Client: The target is a HIT domain-containing protein from Gammaproteobacteria. What is its site like, and how does this 68-residue minibinder meet it?

Target: MACIFCDIVAKTAPASIVYEDAQYLAFMDLFPMRPGHTLIIPKLHAGFVSELTPELRSGVFELGNRIVEAQYRAGLPVQGHNLMINDGPAANQHVPHVHLHVIPRSGGDLHKAAFSFAARFTNHFGQEARRRELDAMAKRISVAMG

Starting binder: MKLSREQFVKLYVVAHEYMLRNNWSDSEIEEVLAIMGKEFADDGKGKVSLEEYKSVSDEEIERFNEGY

Computed backbone of the complex, before any changes:
């Protein structure tokens, strides 16, 4: 079954890894809504949250909280988070593999977003530069996880 | 920086489509678009008509929204 997140688990597609254990993988969103936007997945392929055992689905959320805590310890300029799962195509799940979004929020972040759209529109982001920024953020969060 | 009307319409549409595709809330979308109008539109308001919105090609929207 073809799935980009399964390819990332198998290390056949690139990702900026934040955390990995036998059951879970956390990595940076490729086009982050905010700096620090992290995805958490079970390594087991499941399209819907209900397909996971209670233990596996609960562990996704627990790892999400650990990443929230790590972002605060790392000194990211955050004042809160959205934790969100889009469960199913009607809910705009674009990759059919359960993933929890951990999205850092701060005062003024919508102003920053507006300027980021304008910069992207008028400037050029290289994929290499984006990868470097994501790798640096992933390292920063990973170190703070302990 | 102020954009020409044509450039501002393109920015508005590609950003709006990005936010929709990534499940930004209606209130977030409204706020970001208002900020862009204030900062980048020559009239400071940035209202984009349906006709102007439709003038932006699907190819331009897809180019801005490249991802994985």
């Amino acid at each position: 079954m073809a799935c980009i997140f399964c390819d990332i688990v198998a290390k056949t597609a690139p990702a900026s890894i934040v955390y990995e254990d036998a059951q879970y993988l956390a990595f940076m969103d490729l086009f982050p809504m905010r700096p620090g936007h992290t995805l958490i997945i079970p390594k087991l392929h499941a399209g819907f949250v209900s397909e996971l055992t209670p233990e596996l689905r609960s562990g996704v959320f627990e790892l999400g909280n650990r990443i929230v805590e790590a972002q605060y310890r790392a000194g990211l300029p955050v004042q809160g988070h959205n934790l969100m799962i889009n469960d199913g195509p009607a809910a705009n799940q674009h990759v059919p593999h359960v993933h929890l979004h951990v999205i850092p929020r701060s005062g003024g972040d919508l102003h920053k977003a507006a300027f980021s759209f304008a910069a992207r529109f008028t400037n050029h982001f290289g994929q290499e530069a984006r990868r470097r920024e994501l790798d640096a953020m992933a390292k920063r969060i990973s170190v703070a996880m302990g | 920086m102020k954009l020409s009307r044509e450039q501002f319409v393109k920015l508005y549409v590609v950003a709006h489509e990005y936010m929709l595709r990534n499940n930004w809330s209606d209130s977030e979308i409204e706020e970001v678009l208002a900020i862009m109008g204030k900062e980048f539109a020559d009239d400071g308001k940035g209202k984009v008509s349906l006709e102007e919105y439709k003038s932006v090609s699907d190819e331009e929207i897809e180019r801005f929204n490249e991802g994985y």

Consultant: The site combines a hydrophobic helical stretch, Leu110 to Phe121, with loops bearing Phe31, Met33, Asn92 and His94. The binder lays its first two helices against that stretch and makes hydrogen bonds to the loops. All structures and binding effects here are predicted by computer rather than measured experimentally.

Client: What does the first step, M1V+N23D+Y68W, do?

Consultant: It is inferior by the score, so the start remains the parent, the design each step builds on. There, binder Met1 grazes target Ala118 and Thr122, Asn23 hydrogen-bonds to target Asn92 and the Ala91 backbone, and Tyr68 rests on target Leu30. The variant cannot be placed reliably, and no single replacement can be blamed.

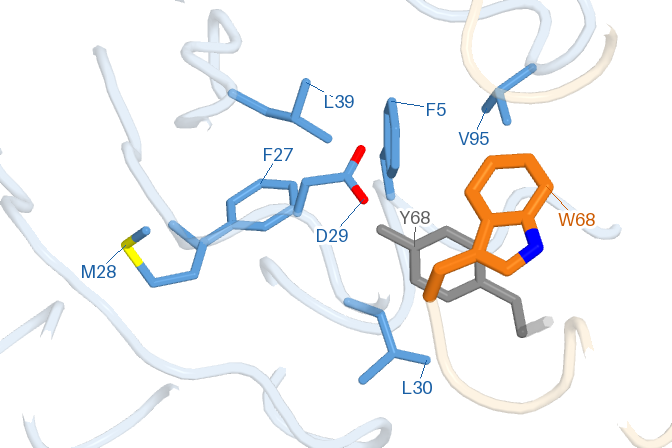
Y68W near target Phe5, Leu30 and Val95, with the old side chain gray, the new one orange and target residues blue. Only one of the repeated predictions is pictured each time, with dashes for its possible hydrogen bonds; a bond that most other predictions lack is treated as absent in the text.

Client: How about E31V+F40I+F64G?

Consultant: By the score it is inferior, and the parent stays. In the binder's second helix, Val31 still meets target Leu110, and Ile40 still meets Phe115 and Ala118. Binder Gly64, in the fourth helix, keeps a backbone hydrogen bond to target Arg120 but loses the ring's packing against Phe117, Arg120 and Phe121. Less buried hydrophobic surface may be the cost.

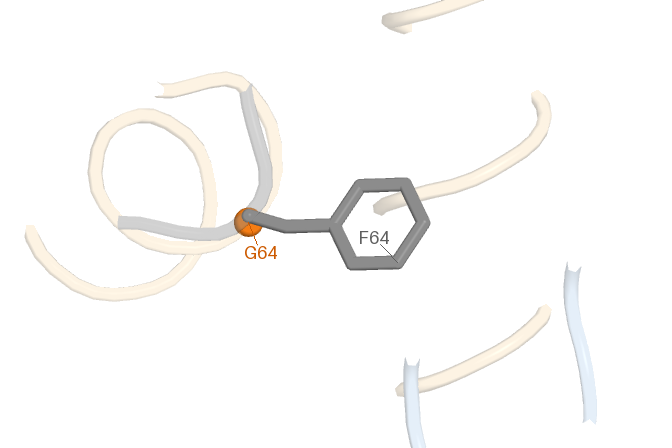
F64G, with the old binder overlaid on the new pose and no target residue near enough to draw.

Client: And G67P, in the binder's tail?

Consultant: It is about level with the parent and is not kept. Glycine brushes target Leu30, while proline brushes both Leu30 and Phe31. Binder Tyr68 gains a hydrogen bond to the target's Met28 backbone, without evident benefit.

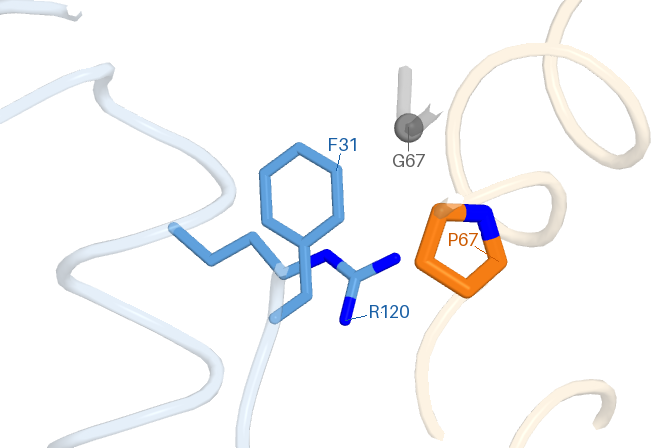
G67P beside target Phe31 and Arg120.

Client: What comes of N23R+E60V?

Consultant: This pair is far inferior by the score, with no dependable pose. In the parent, binder Glu60 only skims target Phe121, whereas Asn23 hydrogen-bonds to the target's Ala91 and Asn92. A long, charged arginine may not fit that polar niche, though its effect is not isolated.

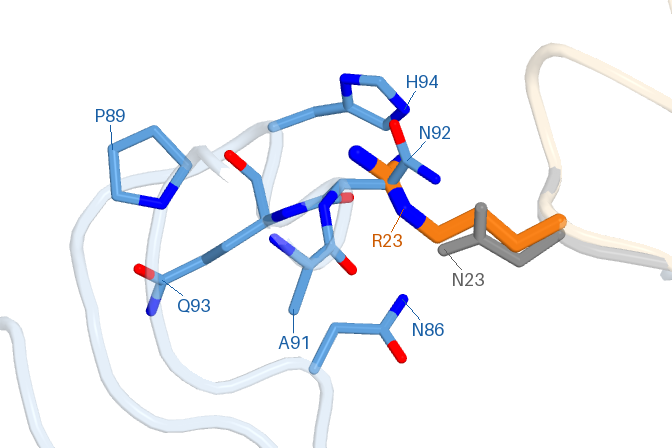
N23R overlaid on the parent's pose, near target Asn86, Ala91 and Asn92.

Client: What about N23M+W24V+V32I?

Consultant: It too is far inferior by the score, and its placement is uncertain. Methionine cannot reproduce binder Asn23's side-chain hydrogen bonds. Valine is much smaller than binder Trp24, which spans target Met33, Arg34, Ala113 and Phe117. Isoleucine adds bulk where binder Val32 meets target Leu110, Ala114 and Phe117. Any of these could matter.

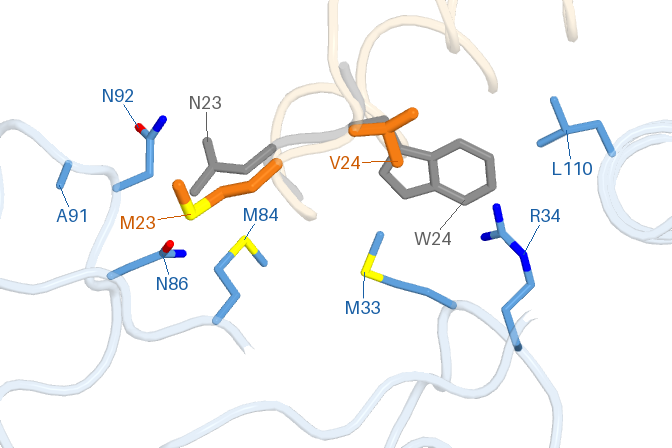
N23M+W24V overlaid on the parent's pose, near target Met33, Arg34 and Asn92.

Client: How does M36L fare?

Consultant: It is superior by the score and becomes the parent. From the binder's second helix, both side chains lie against target Ala114, so the contacts alone do not explain the gain. Perhaps the less flexible leucine settles more readily onto that small side chain.

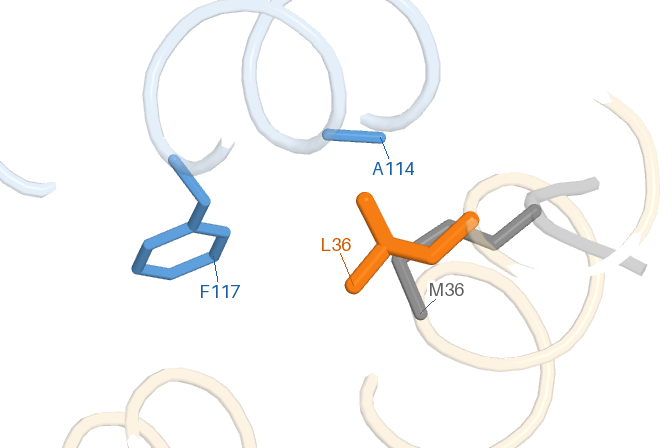
M36L beside target Ala114 and Phe117.

Client: And E28K, in the same helix?

Consultant: That replacement is far inferior by the score. In the parent, binder Glu28 forms salt bridges with target Arg34 and Arg105 and leans on Leu110. Lysine would bring a positive charge toward those arginines, so repulsion is a likely reason, although there is no trustworthy pose to inspect.

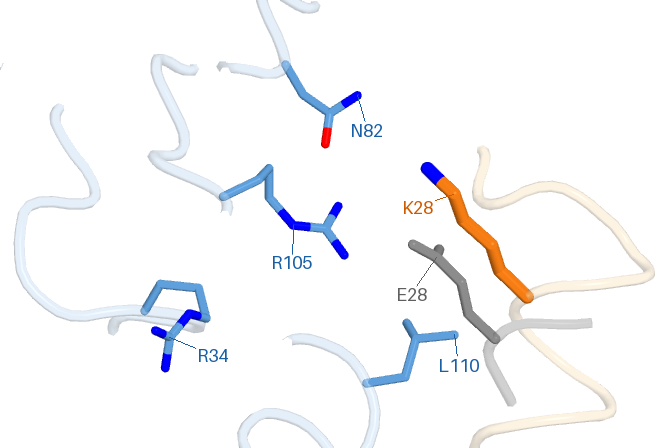
E28K with target Arg34, Arg105 and Leu110.

Client: What happens with Y18H+F64Y?

Consultant: The result is far inferior by the score. Binder Tyr18, in the first helix, hydrogen-bonds to the target's Phe31 backbone and touches Phe31, Met33 and Phe117; histidine retains only Phe117. Binder residue 64 gives up target Phe31, Phe117 and Arg120, keeping Phe121 and adding His124. Binder Arg21 also loses its backbone hydrogen bond to target His94, suggesting a wider disturbance from either replacement or both.

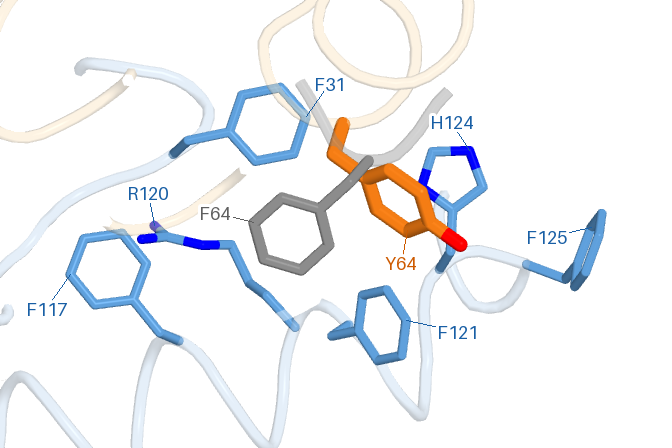
F64Y among target Phe31, Phe117, Phe121 and His124.

Client: Where does E66Q land?

Consultant: It is superior by the score and is carried forward. In the binder's tail, Glu66's backbone hydrogen bond to target Arg120 gives way to glancing contacts with Leu30, Arg120 and Arg130. Binder Glu28 also loses its salt bridge to target Arg34. These changes do not account for the improvement.

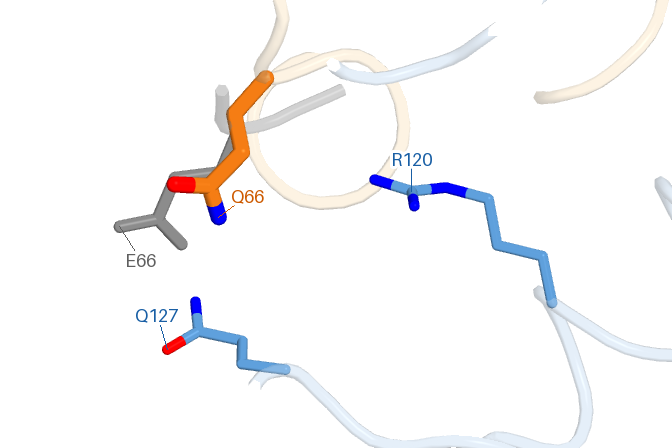
E66Q near target Arg120 and Gln127.

Client: What about L11V+V14L, in the binder's first helix?

Consultant: By the score this step is superior, and both replacements join the parent. Binder Leu11 covers target Phe117, Ala118 and Phe121, while valine keeps just Ala118. Binder Leu14 now sits against target Phe121, which Val14 hardly reaches. Binder Gln7 and Lys10 leave that ring, and Leu3 gains target Thr122. Moving bulk along the helix may suit Phe121, but the credit belongs to the pair.

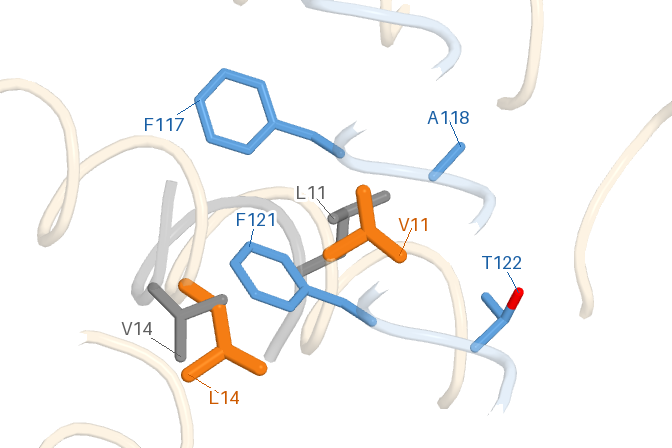
L11V+V14L facing target Phe117, Ala118, Phe121 and Thr122.

Client: And D42S+R63K+N65A?

Consultant: The trio is superior by the score and makes the new parent. Binder Asn65 only grazes target Phe121, and none of the new residues holds a lasting contact. Elsewhere, binder Ala15 and Tyr18 gain target Phe121, and Tyr18 hydrogen-bonds to the target's Pro32 backbone, while contacts such as binder Trp24 with target Ala113 disappear. The benefit is presumably indirect.

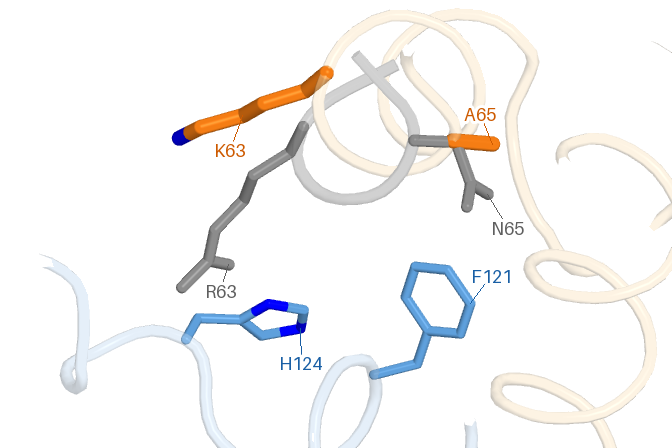
R63K+N65A near target Phe121 and His124.

Client: What does L14F do?

Consultant: It is far inferior by the score. Like leucine, phenylalanine lies against target Phe121, but binder Ala15 and Tyr18 lose their hold on that residue. The larger ring may crowd its neighbours off, and new contacts elsewhere, including binder Tyr68 with target Ile4, apparently do not compensate.

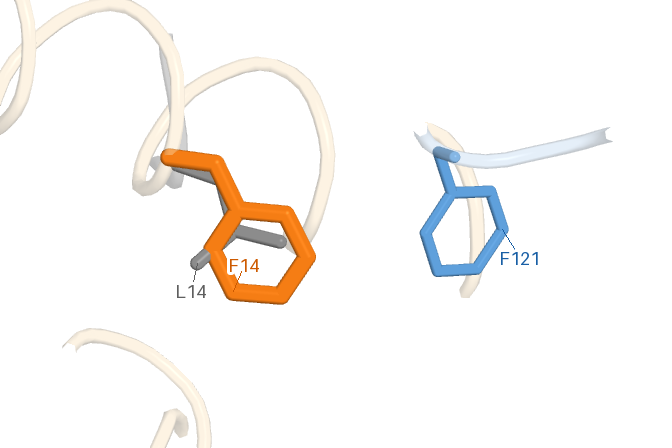
L14F beside target Phe121.

Client: And L14Y?

Consultant: Tyrosine is likewise far inferior by the score. It keeps leucine's contact with target Phe121, while binder Ala15 and Tyr18 again lose theirs. An aromatic residue on the target does not necessarily call for an aromatic partner at every neighbouring position.

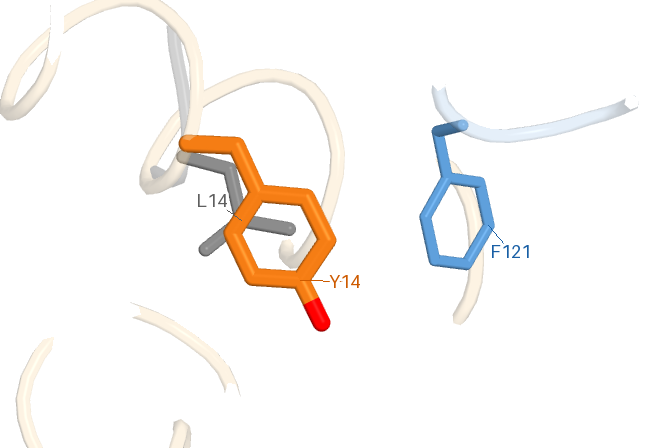
L14Y beside target Phe121.

Client: How does I35M compare with the parent?

Consultant: By the score, it is far inferior. Binder Ile35, in the second helix, touches target His111 and Ala114, whereas methionine keeps only His111. Binder Tyr18 also leaves target Phe121, and Leu20 loses its backbone hydrogen bond to target Asn92. The branched isoleucine probably fills the space over Ala114 better.

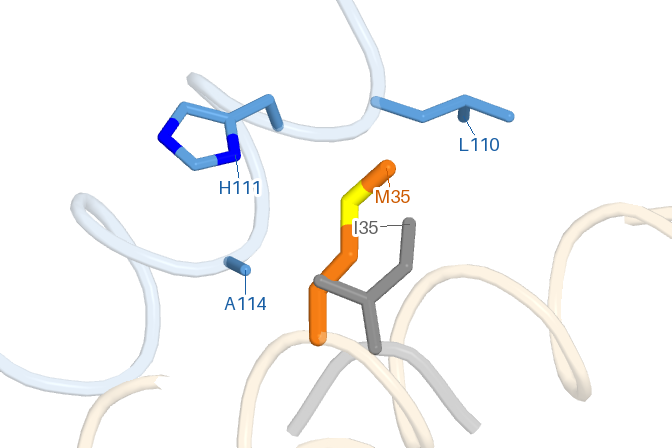
I35M with target Leu110, His111 and Ala114.

Client: What about L14E?

Consultant: Glutamate is far inferior by the score, so leucine stays. It scarcely reaches target Phe121, and its charge is a poor match for that ring. As with both aromatic replacements, binder Ala15 and Tyr18 lose Phe121, suggesting that this cluster depends on leucine's shape as well as its hydrophobicity.

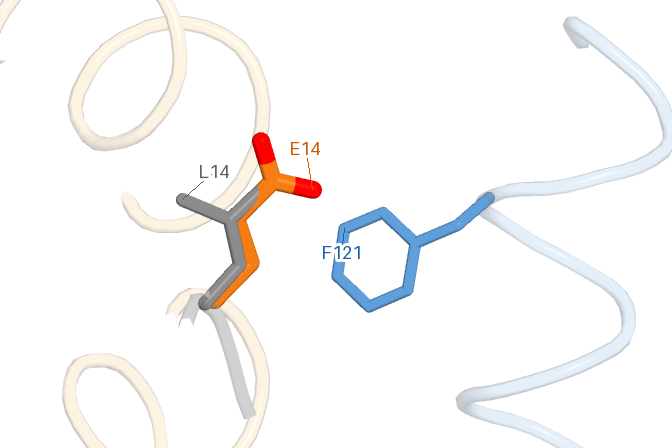
L14E beside target Phe121.

Client: And F64E?

Consultant: It roughly ties with the parent and is not adopted. Binder Phe64 by now only brushes target Phe121. Glutamate rests against that ring and makes a backbone hydrogen bond to target Arg120, but binder Tyr18 loses Phe121, and Tyr68 loses its backbone hydrogen bond with target His94. The gains and losses may cancel.

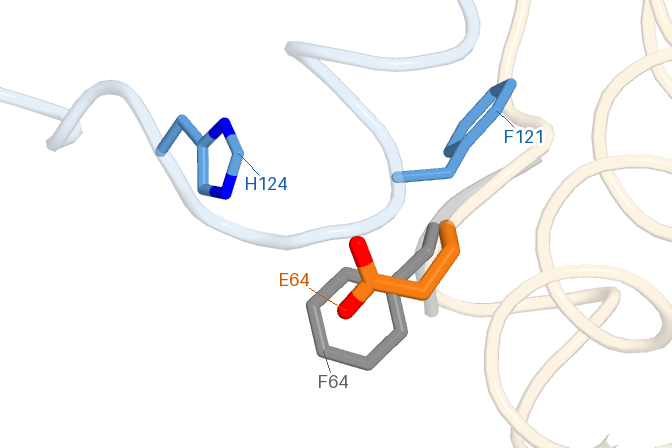
F64E near target Phe121 and His124.

Client: Which design is best overall?

Consultant: The one carrying L11V+V14L+M36L+D42S+R63K+N65A+E66Q. It is far superior to the start by the score, and its interface is predicted with confidence.

Final binder: MKLSREQFVKVYVLAHEYMLRNNWSDSEIEEVLAILGKEFASDGKGKVSLEEYKSVSDEEIEKFAQGY

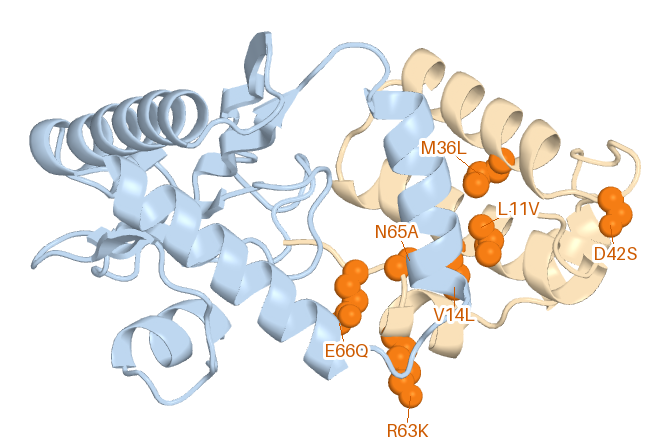
The whole final complex, with the target pale blue, the binder pale orange and side chains that differ from the start as orange spheres.

Client: So what does this target want from a binder?

Consultant: The predictions favor closely fitted aliphatic side chains along the target's hydrophobic stretch. Binder Val11, Leu14 and Ala15 surround target Phe121, while binder Val32, Ile35 and Leu36 cover target Ala114. Aromatics serve elsewhere: binder Tyr18 and Trp24 bridge target Met33 and Phe117, Phe40 meets target Phe115, and Tyr68 nestles among target Phe5, Leu30 and Val95, though none of these is changed alone.

They also favor an acid at binder position 28, facing target Arg105, and hydrogen bonds from binder Tyr18 and Asn23 to the target's loops, although Asn23 too changes only alongside other residues. In the binder, they argue against a positive charge at 28, a ring or an acid at 14, and methionine at 35.